Interviewer: How does a binder grip a surface crowded with acidic side chains, with greasy patches in between? That is the problem on this PqqD family protein from Bacteroidota.

The target: MNLKWQINPEVLSSKIDEEAILMSFEAESYFGLDPVGSRIWELLSKTPVTADELVVHLMEEYEVNEATCREDVQRFIDDMLAKKLIQQVPVSA

The starting nanobody, numbered sequentially rather than by an antibody scheme: QVQLVESGGGLVQPGRSLRLSCAASGYISSTYDMAWYRQAPGKQRELVASITYGGIKYYADSVKGRFTISRDNGKNTVYLQMNSLKPEDTAVYYCNVGYDGYWGQGTQVTVSS

Folding the sequences together gives this model.
Amino acid sequence: MNLKWQINPEVLSSKIDEEAILMSFEAESYFGLDPVGSRIWELLSKTPVTADELVVHLMEEYEVNEATCREDVQRFIDDMLAKKLIQQVPVSA
Amino acid sequence: QVQLVESGGGLVQPGRSLRLSCAASGYISSTYDMAWYRQAPGKQRELVASITYGGIKYYADSVKGRFTISRDNGKNTVYLQMNSLKPEDTAVYYCNVGYDGYWGQGTQVTVSS
């Protein structure tokens, strides 16, 4: 089954131009997102999504092949999860 | 522990081209993004272009169609090809790696008739 991801509701975010700043109360830290990362965050903020769904959205907006896009999406998910900025959604929730 | 060496700046006439390079050395994760920023006198530093490790590119509206970002992961180098340069492109251009704050010293680009 494809895992669904969502933002950690404890994280505050603010978009500045095409970038984003995330504030983690838990980590007591700020994190910056470049434009591609900011777009992924935006997609995750609307509804829980799978990595496959993120890839589809990004390929519609950017000139990128699927393999490249999937690698970047997985890297983003792994990094954000490690920083506790996103969380997995149970399949049967 | 990342060292960044920027090069390629100079003084050129409007309409000409320059190619900036930024070579990164030290331990470099294969998962970091790279970007070019610029800062004109009296202005805030602004994002010009960024590229993810995998190659997803972003451009500021002011340079779209004129500038091209690329990277060579085998050389840990990012490039900025700047075509059709305008006086408003005059700035110090900075290379950035990741959002951990690694910055180069910058390279001056001056576009003047």

Designer: None of these binders has been made or assayed, so every structure and outcome is a prediction.

Interviewer: Take T31I, in CDR1, where the binder's Thr31 rests against target Arg75.

Designer: The mutant is predicted to bind worse, with no reliable pose to explain why. The starting design remains our reference, the best so far.

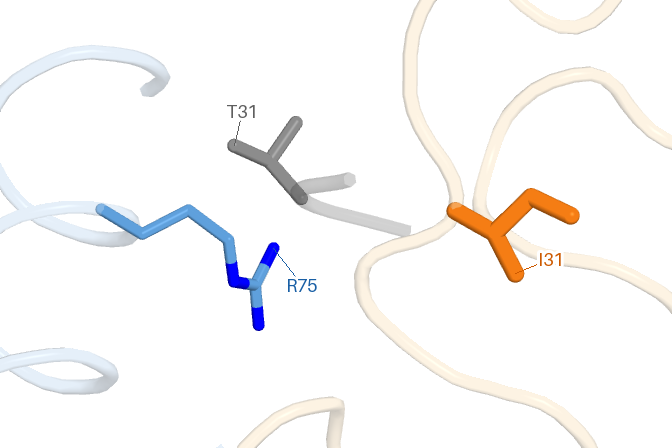
T31I overlaid on the reference pose near Arg75, with the old side chain gray, the new orange and target residues blue. Only one of the repeated predictions is pictured each time, with dashes for its possible hydrogen bonds; the discussion ignores those that don't recur across predictions.

Interviewer: And G55P? This CDR2 glycine only grazes target Thr68 and Asp72.

Designer: Predicted binding is worse, and the pose uncertain. Proline may restrict a turn that needs glycine's flexibility.

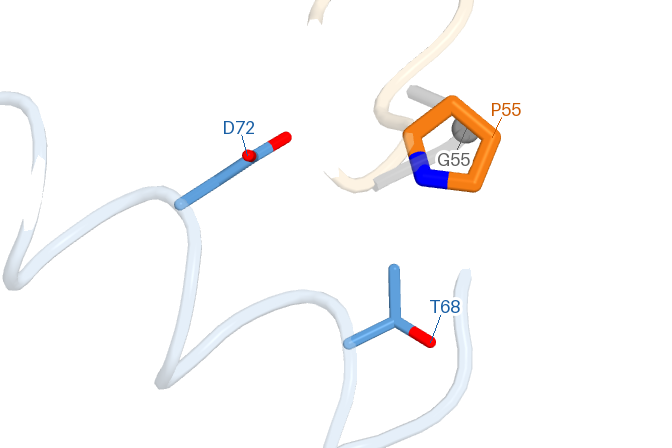
G55P beside target Thr68 and Asp72.

Interviewer: What about D33H? CDR1's Asp33 lies against target Asp34, like charge against like.

Designer: It is predicted to bind far better and becomes the reference. His33 packs on target Leu33 and Asp34, probably relieving repulsion. Nearby, binder Ser30 gains a hydrogen bond to target Asp79, and binder Tyr32 settles against Asp72 and Phe76.

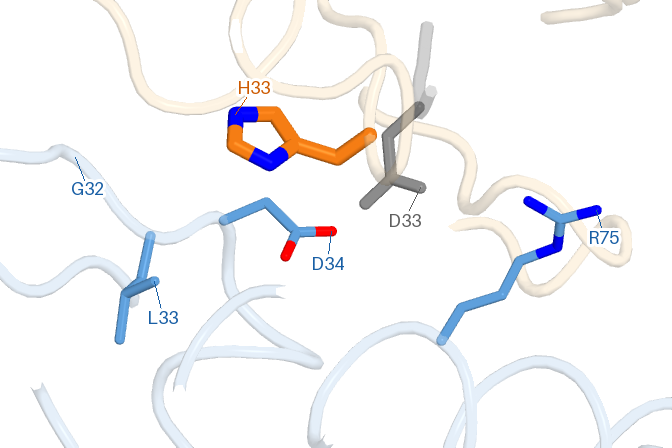
D33H with target Gly32, Leu33, Asp34 and Arg75.

Interviewer: G54I changes a CDR2 glycine whose backbone hydrogen-bonds to target Asp72.

Designer: Far worse binding is predicted, with no dependable placement. A branched side chain may crowd the target helix or distort the loop.

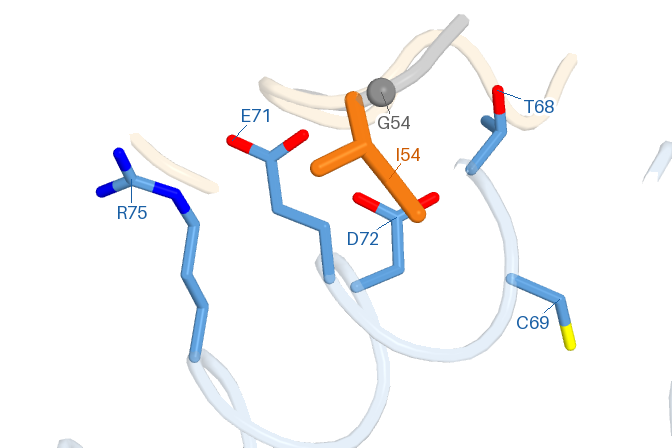
G54I overlaid on the reference pose near target Thr68, Asp72 and Arg75.

Interviewer: Y99E? CDR3's Tyr99 touches target Phe31, Leu33, Met80 and Lys83, and hydrogen-bonds to Asp79 and Gly32's backbone.

Designer: This mutant is predicted to bind better, making it the reference. Glu99 keeps the backbone bond but loses the packing and sits near the like-charged Asp79, so its own contacts don't explain the gain. New hydrogen bonds elsewhere may help: binder Thr31 to target Arg75, and binder Tyr32 to Asp72.

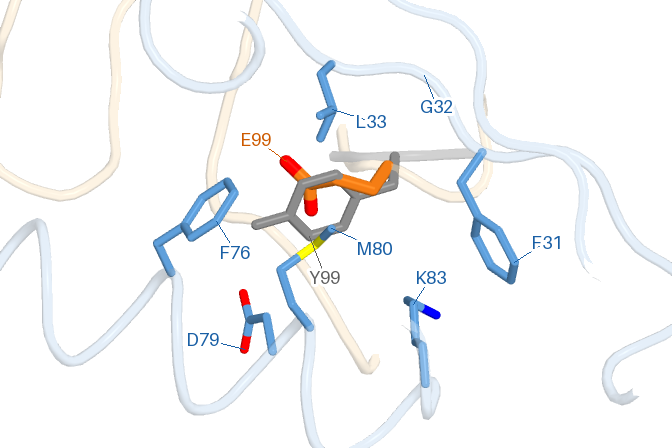
Y99E with target Phe31, Gly32, Asp79 and Lys83.

Interviewer: How does H33F fare? The binder's histidine currently contacts target Asp34.

Designer: Worse, by prediction. Phenylalanine touches target Gly32, Leu33 and Asp34, but the binder loses hydrogen bonds to Asp72 and Arg75. A polar ring probably suits the neighboring carboxylate better.

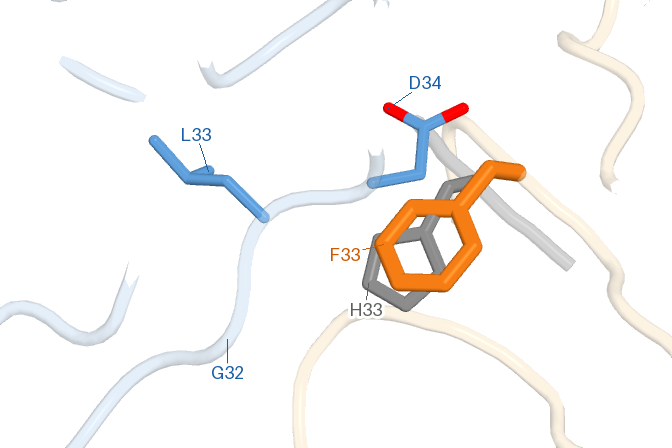
H33F with target Gly32, Leu33 and Asp34.

Interviewer: Consider S50L. CDR2's Ser50 touches and hydrogen-bonds to target Asp34.

Designer: It is predicted to bind far worse and finds no convincing pose. Leucine cannot make that bond and may be too large.

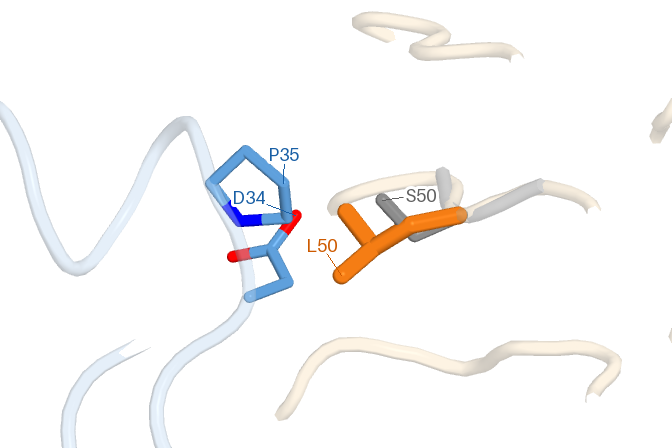
S50L overlaid on the reference pose near target Asp34 and Pro35.

Interviewer: E99G removes the binder's acid near target Asp79, at a residue whose backbone pairs with Gly32.

Designer: The prediction is far worse binding. The backbone pairing survives, but binder Ser30 and Tyr32 lose their bonds to Asp79 and Asp72. Glycine may leave CDR3 too floppy.

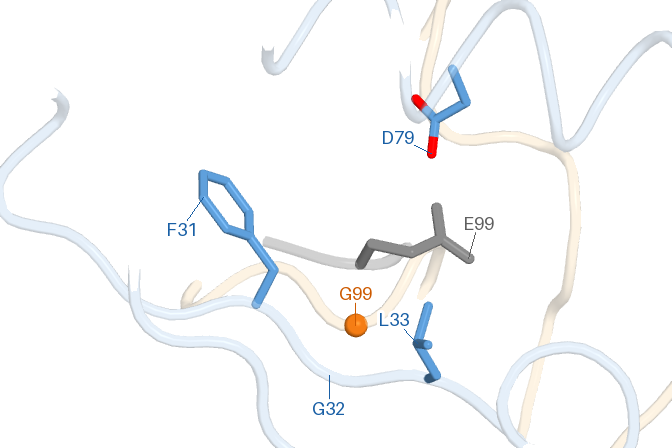
E99G with target Phe31, Gly32 and Asp79.

Interviewer: And S30N? CDR1's Ser30 hydrogen-bonds to target Asp79 and touches Lys83.

Designer: Predicted binding is about the same, so the reference stands. Asparagine merely brushes Arg75 and Asp79, and binder Thr31 loses its bond to Arg75. Those contacts seem dispensable here.

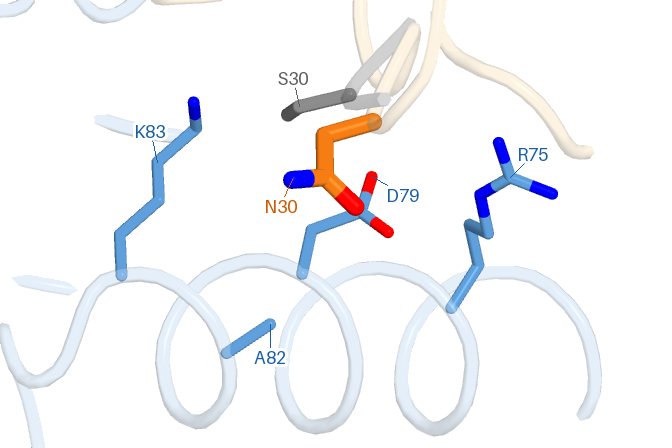
S30N with target Arg75, Asp79 and Lys83.

Interviewer: Y32H? CDR1's Tyr32 lies against target Asp72, Arg75 and Phe76, hydrogen-bonding to Asp72 and, through its backbone, Asp79.

Designer: That is predicted to bind worse. Histidine makes no lasting contact, and neighboring hydrogen bonds rearrange. The smaller ring probably cannot fill the space.

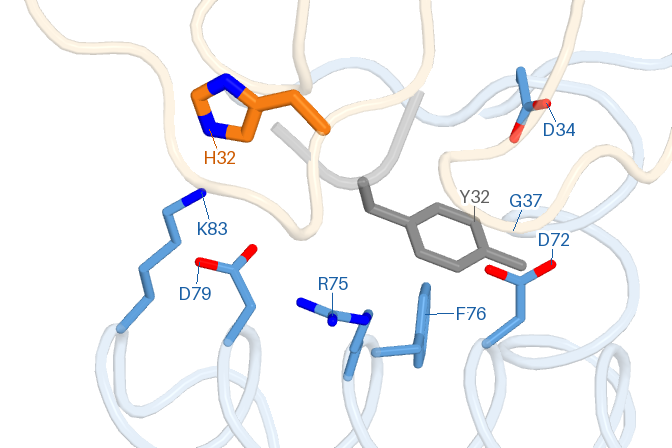
Y32H with target Asp72, Arg75, Phe76 and Asp79.

Interviewer: H33D puts aspartate back where the binder's histidine meets target Asp34.

Designer: Binding is predicted to be far worse, with no trustworthy pose. That fits repulsion between the carboxylates.

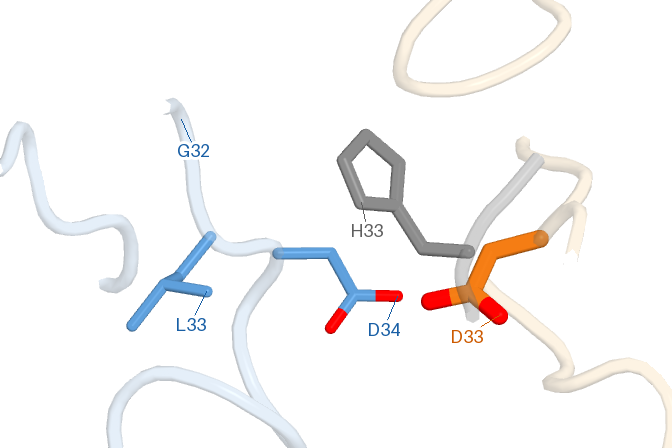
H33D with target Gly32, Leu33 and Asp34.

Interviewer: What of T31I+D100L? Binder Thr31 hydrogen-bonds to target Arg75, while CDR3's Asp100 touches Phe31 and forms a salt bridge with Lys83.

Designer: The pair is predicted to bind better and becomes the reference. Ile31 hardly reaches Arg75, which now hydrogen-bonds to binder Tyr53. Leu100 packs against target Ile21, Tyr30, Phe31 and Gly32 and pairs with Tyr30's backbone, while binder Glu99 loses its Gly32 bond and its proximity to Asp79. Covering that greasy strand surface may outweigh the salt bridge, but D100L never appears alone, so neither substitution can take the credit.

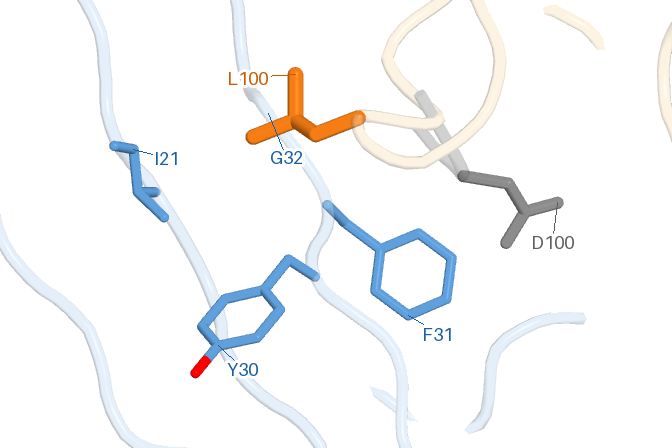
D100L in the new pose, old binder overlaid, with target Ile21, Tyr30, Phe31 and Gly32.

Interviewer: S50D+T52N, in CDR2? Ser50 now just skims target Asp34 and Pro35; Thr52 touches Val36 and hydrogen-bonds to Asp72.

Designer: Together they are predicted to bind far worse, leaving the pose unresolved. Charge repulsion or lost threonine packing could be responsible.

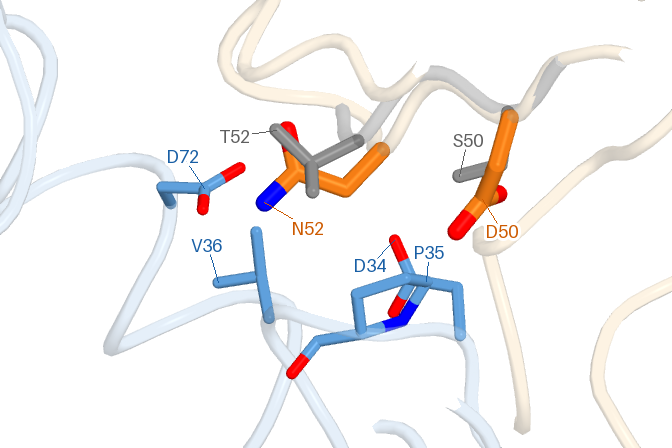
S50D+T52N overlaid on the reference pose near target Asp34, Pro35, Val36 and Asp72.

Interviewer: And S50D alone, replacing that lightly touching serine?

Designer: Also far worse in the prediction, again without a credible pose. An acid beside target Asp34 apparently suffices, leaving T52N's own effect unknown.

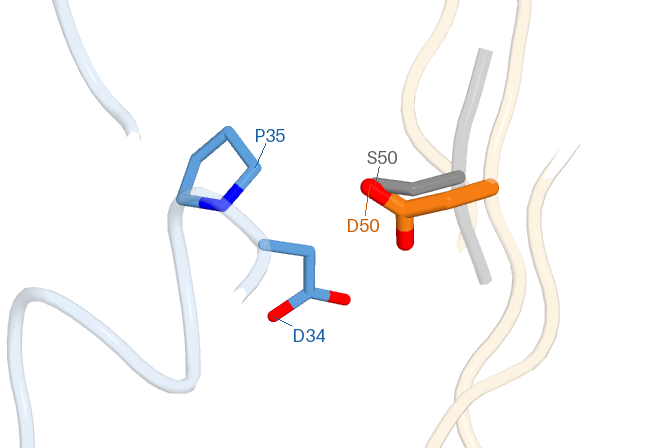
S50D with target Asp34 and Pro35.

Interviewer: E99Y restores the binder's tyrosine, where glutamate now touches only target Phe31.

Designer: No real change in binding is predicted, and Glu99 stays. Tyrosine contacts Phe31 and Lys83. Glutamate's earlier advantage seems to depend on the surrounding residues.

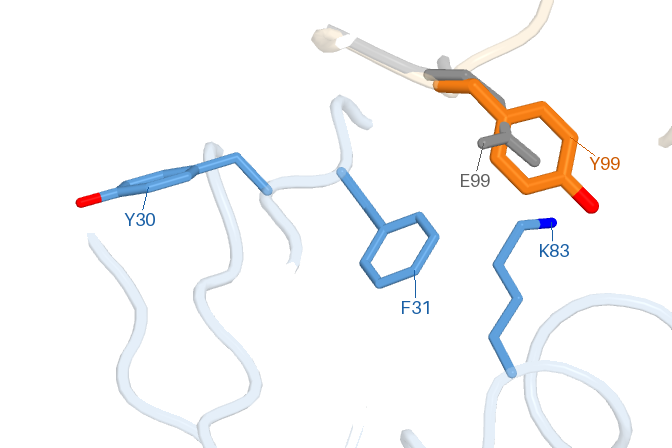
E99Y with target Tyr30, Phe31 and Lys83.

Interviewer: S50N+I56M? Ser50 sits near target Asp34 and Pro35, and CDR2's Ile56 rests on Val36 and Tyr62.

Designer: This mutant is predicted to bind far worse, with no clear placement. The effects cannot be separated, though every larger residue tried at binder position 50 accompanies a loss, suggesting limited room.

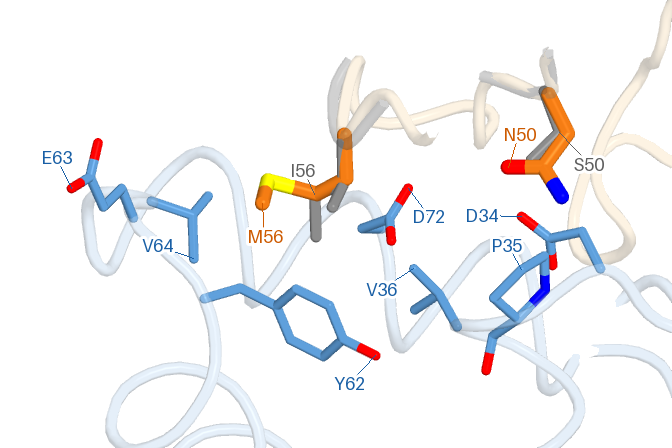
S50N+I56M overlaid on the reference pose near target Asp34, Pro35, Val36 and Tyr62.

Interviewer: Y53W? CDR2's Tyr53 packs on target Glu71 and Arg75, hydrogen-bonding to Arg75 and, by its backbone, Asp72.

Designer: Predicted binding holds about level, so tyrosine stays. Tryptophan keeps the packing and backbone bond, which suggests the lost Arg75 hydrogen bond matters little.

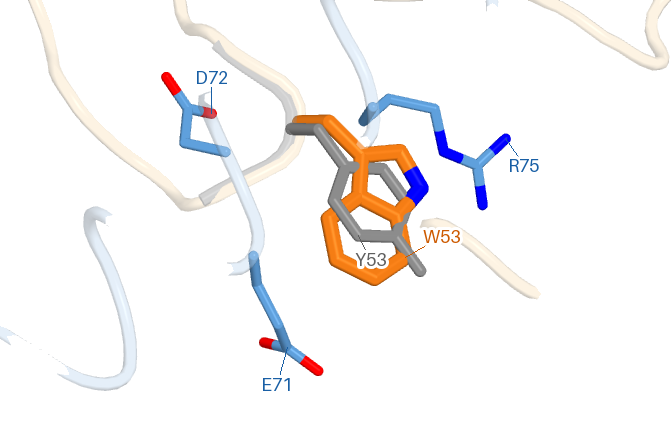
Y53W with target Glu71, Asp72 and Arg75.

Interviewer: What about Y32W? Binder Tyr32 hydrogen-bonds to target Asp72 and also touches Arg75, Phe76 and Asp79.

Designer: It is predicted to bind about equally, and the reference is unchanged. Tryptophan still bonds to Asp72 and reaches target Val36, Gly37 and Ile40, but leaves Asp79. Either large, hydrogen-bonding ring seems to serve.

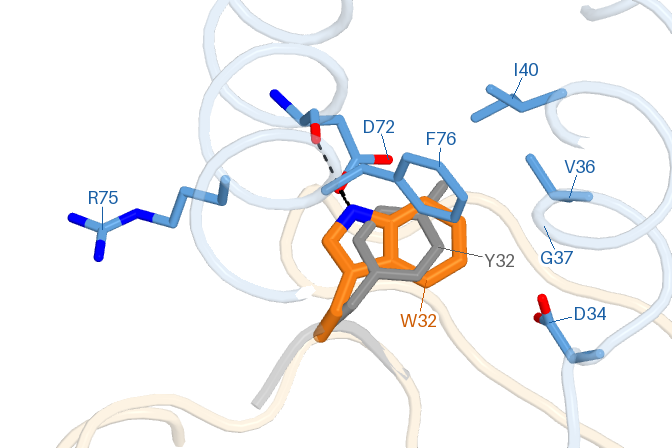
Y32W with target Val36, Ile40, Asp72 and Phe76.

Interviewer: And S30I+G98N? Binder Ser30 touches target Asp78 and Asp79, bonding to Asp79's backbone; CDR3's Gly98 pairs backbones with target Gly32.

Designer: Far worse binding is predicted, and no pose is dependable. Isoleucine may be unwelcome among acids, or asparagine may disturb the strand pairing; we cannot tell which.

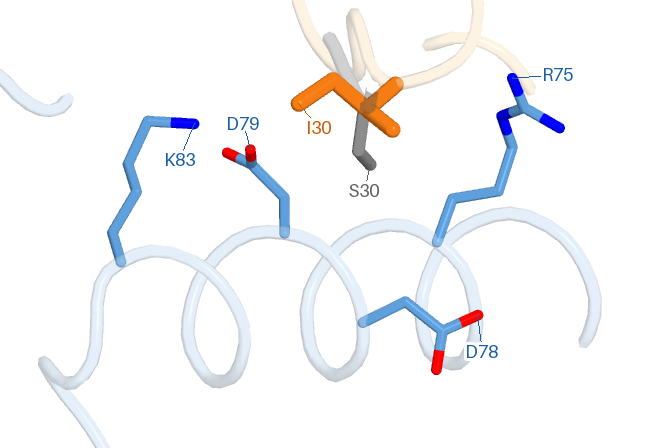
S30I overlaid on the reference pose near target Arg75, Asp78, Asp79 and Lys83.

Interviewer: Which design comes out best?

Designer: The one carrying T31I+D33H+Y99E+D100L, predicted to bind far better than the start, with a confidently modelled interface.

Its sequence: QVQLVESGGGLVQPGRSLRLSCAASGYISSIYHMAWYRQAPGKQRELVASITYGGIKYYADSVKGRFTISRDNGKNTVYLQMNSLKPEDTAVYYCNVGELGYWGQGTQVTVSS

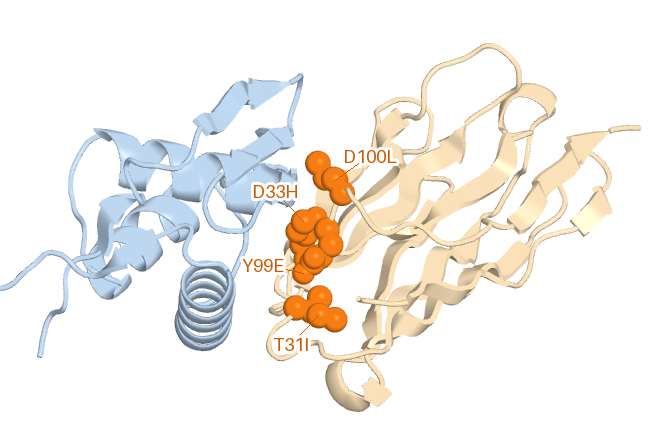
The final complex, target pale blue and binder pale orange, with changed side chains as orange spheres.

Interviewer: So what does this target want?

Designer: Facing target Asp34, the predictions favor histidine at binder position 33 and small, neutral serine at 50. Along the helix bearing Asp72 and Arg75, they favor tyrosine or tryptophan at binder positions 32 and 53, with glycines at 54 and 55.

At the target's strand, the best model pairs backbones through binder Gly98 and Leu100, with leucine covering hydrophobic surface. Binder Thr52 and Ile56 cover target Val36, while Tyr37, Leu47 and Tyr58 meet the region around Glu19 and Pro35, though none of these is varied alone.

The predictions argue against acids facing Asp34, bulk at binder positions 50 or 54, proline at 55, a smaller ring at 32 and glycine at 99.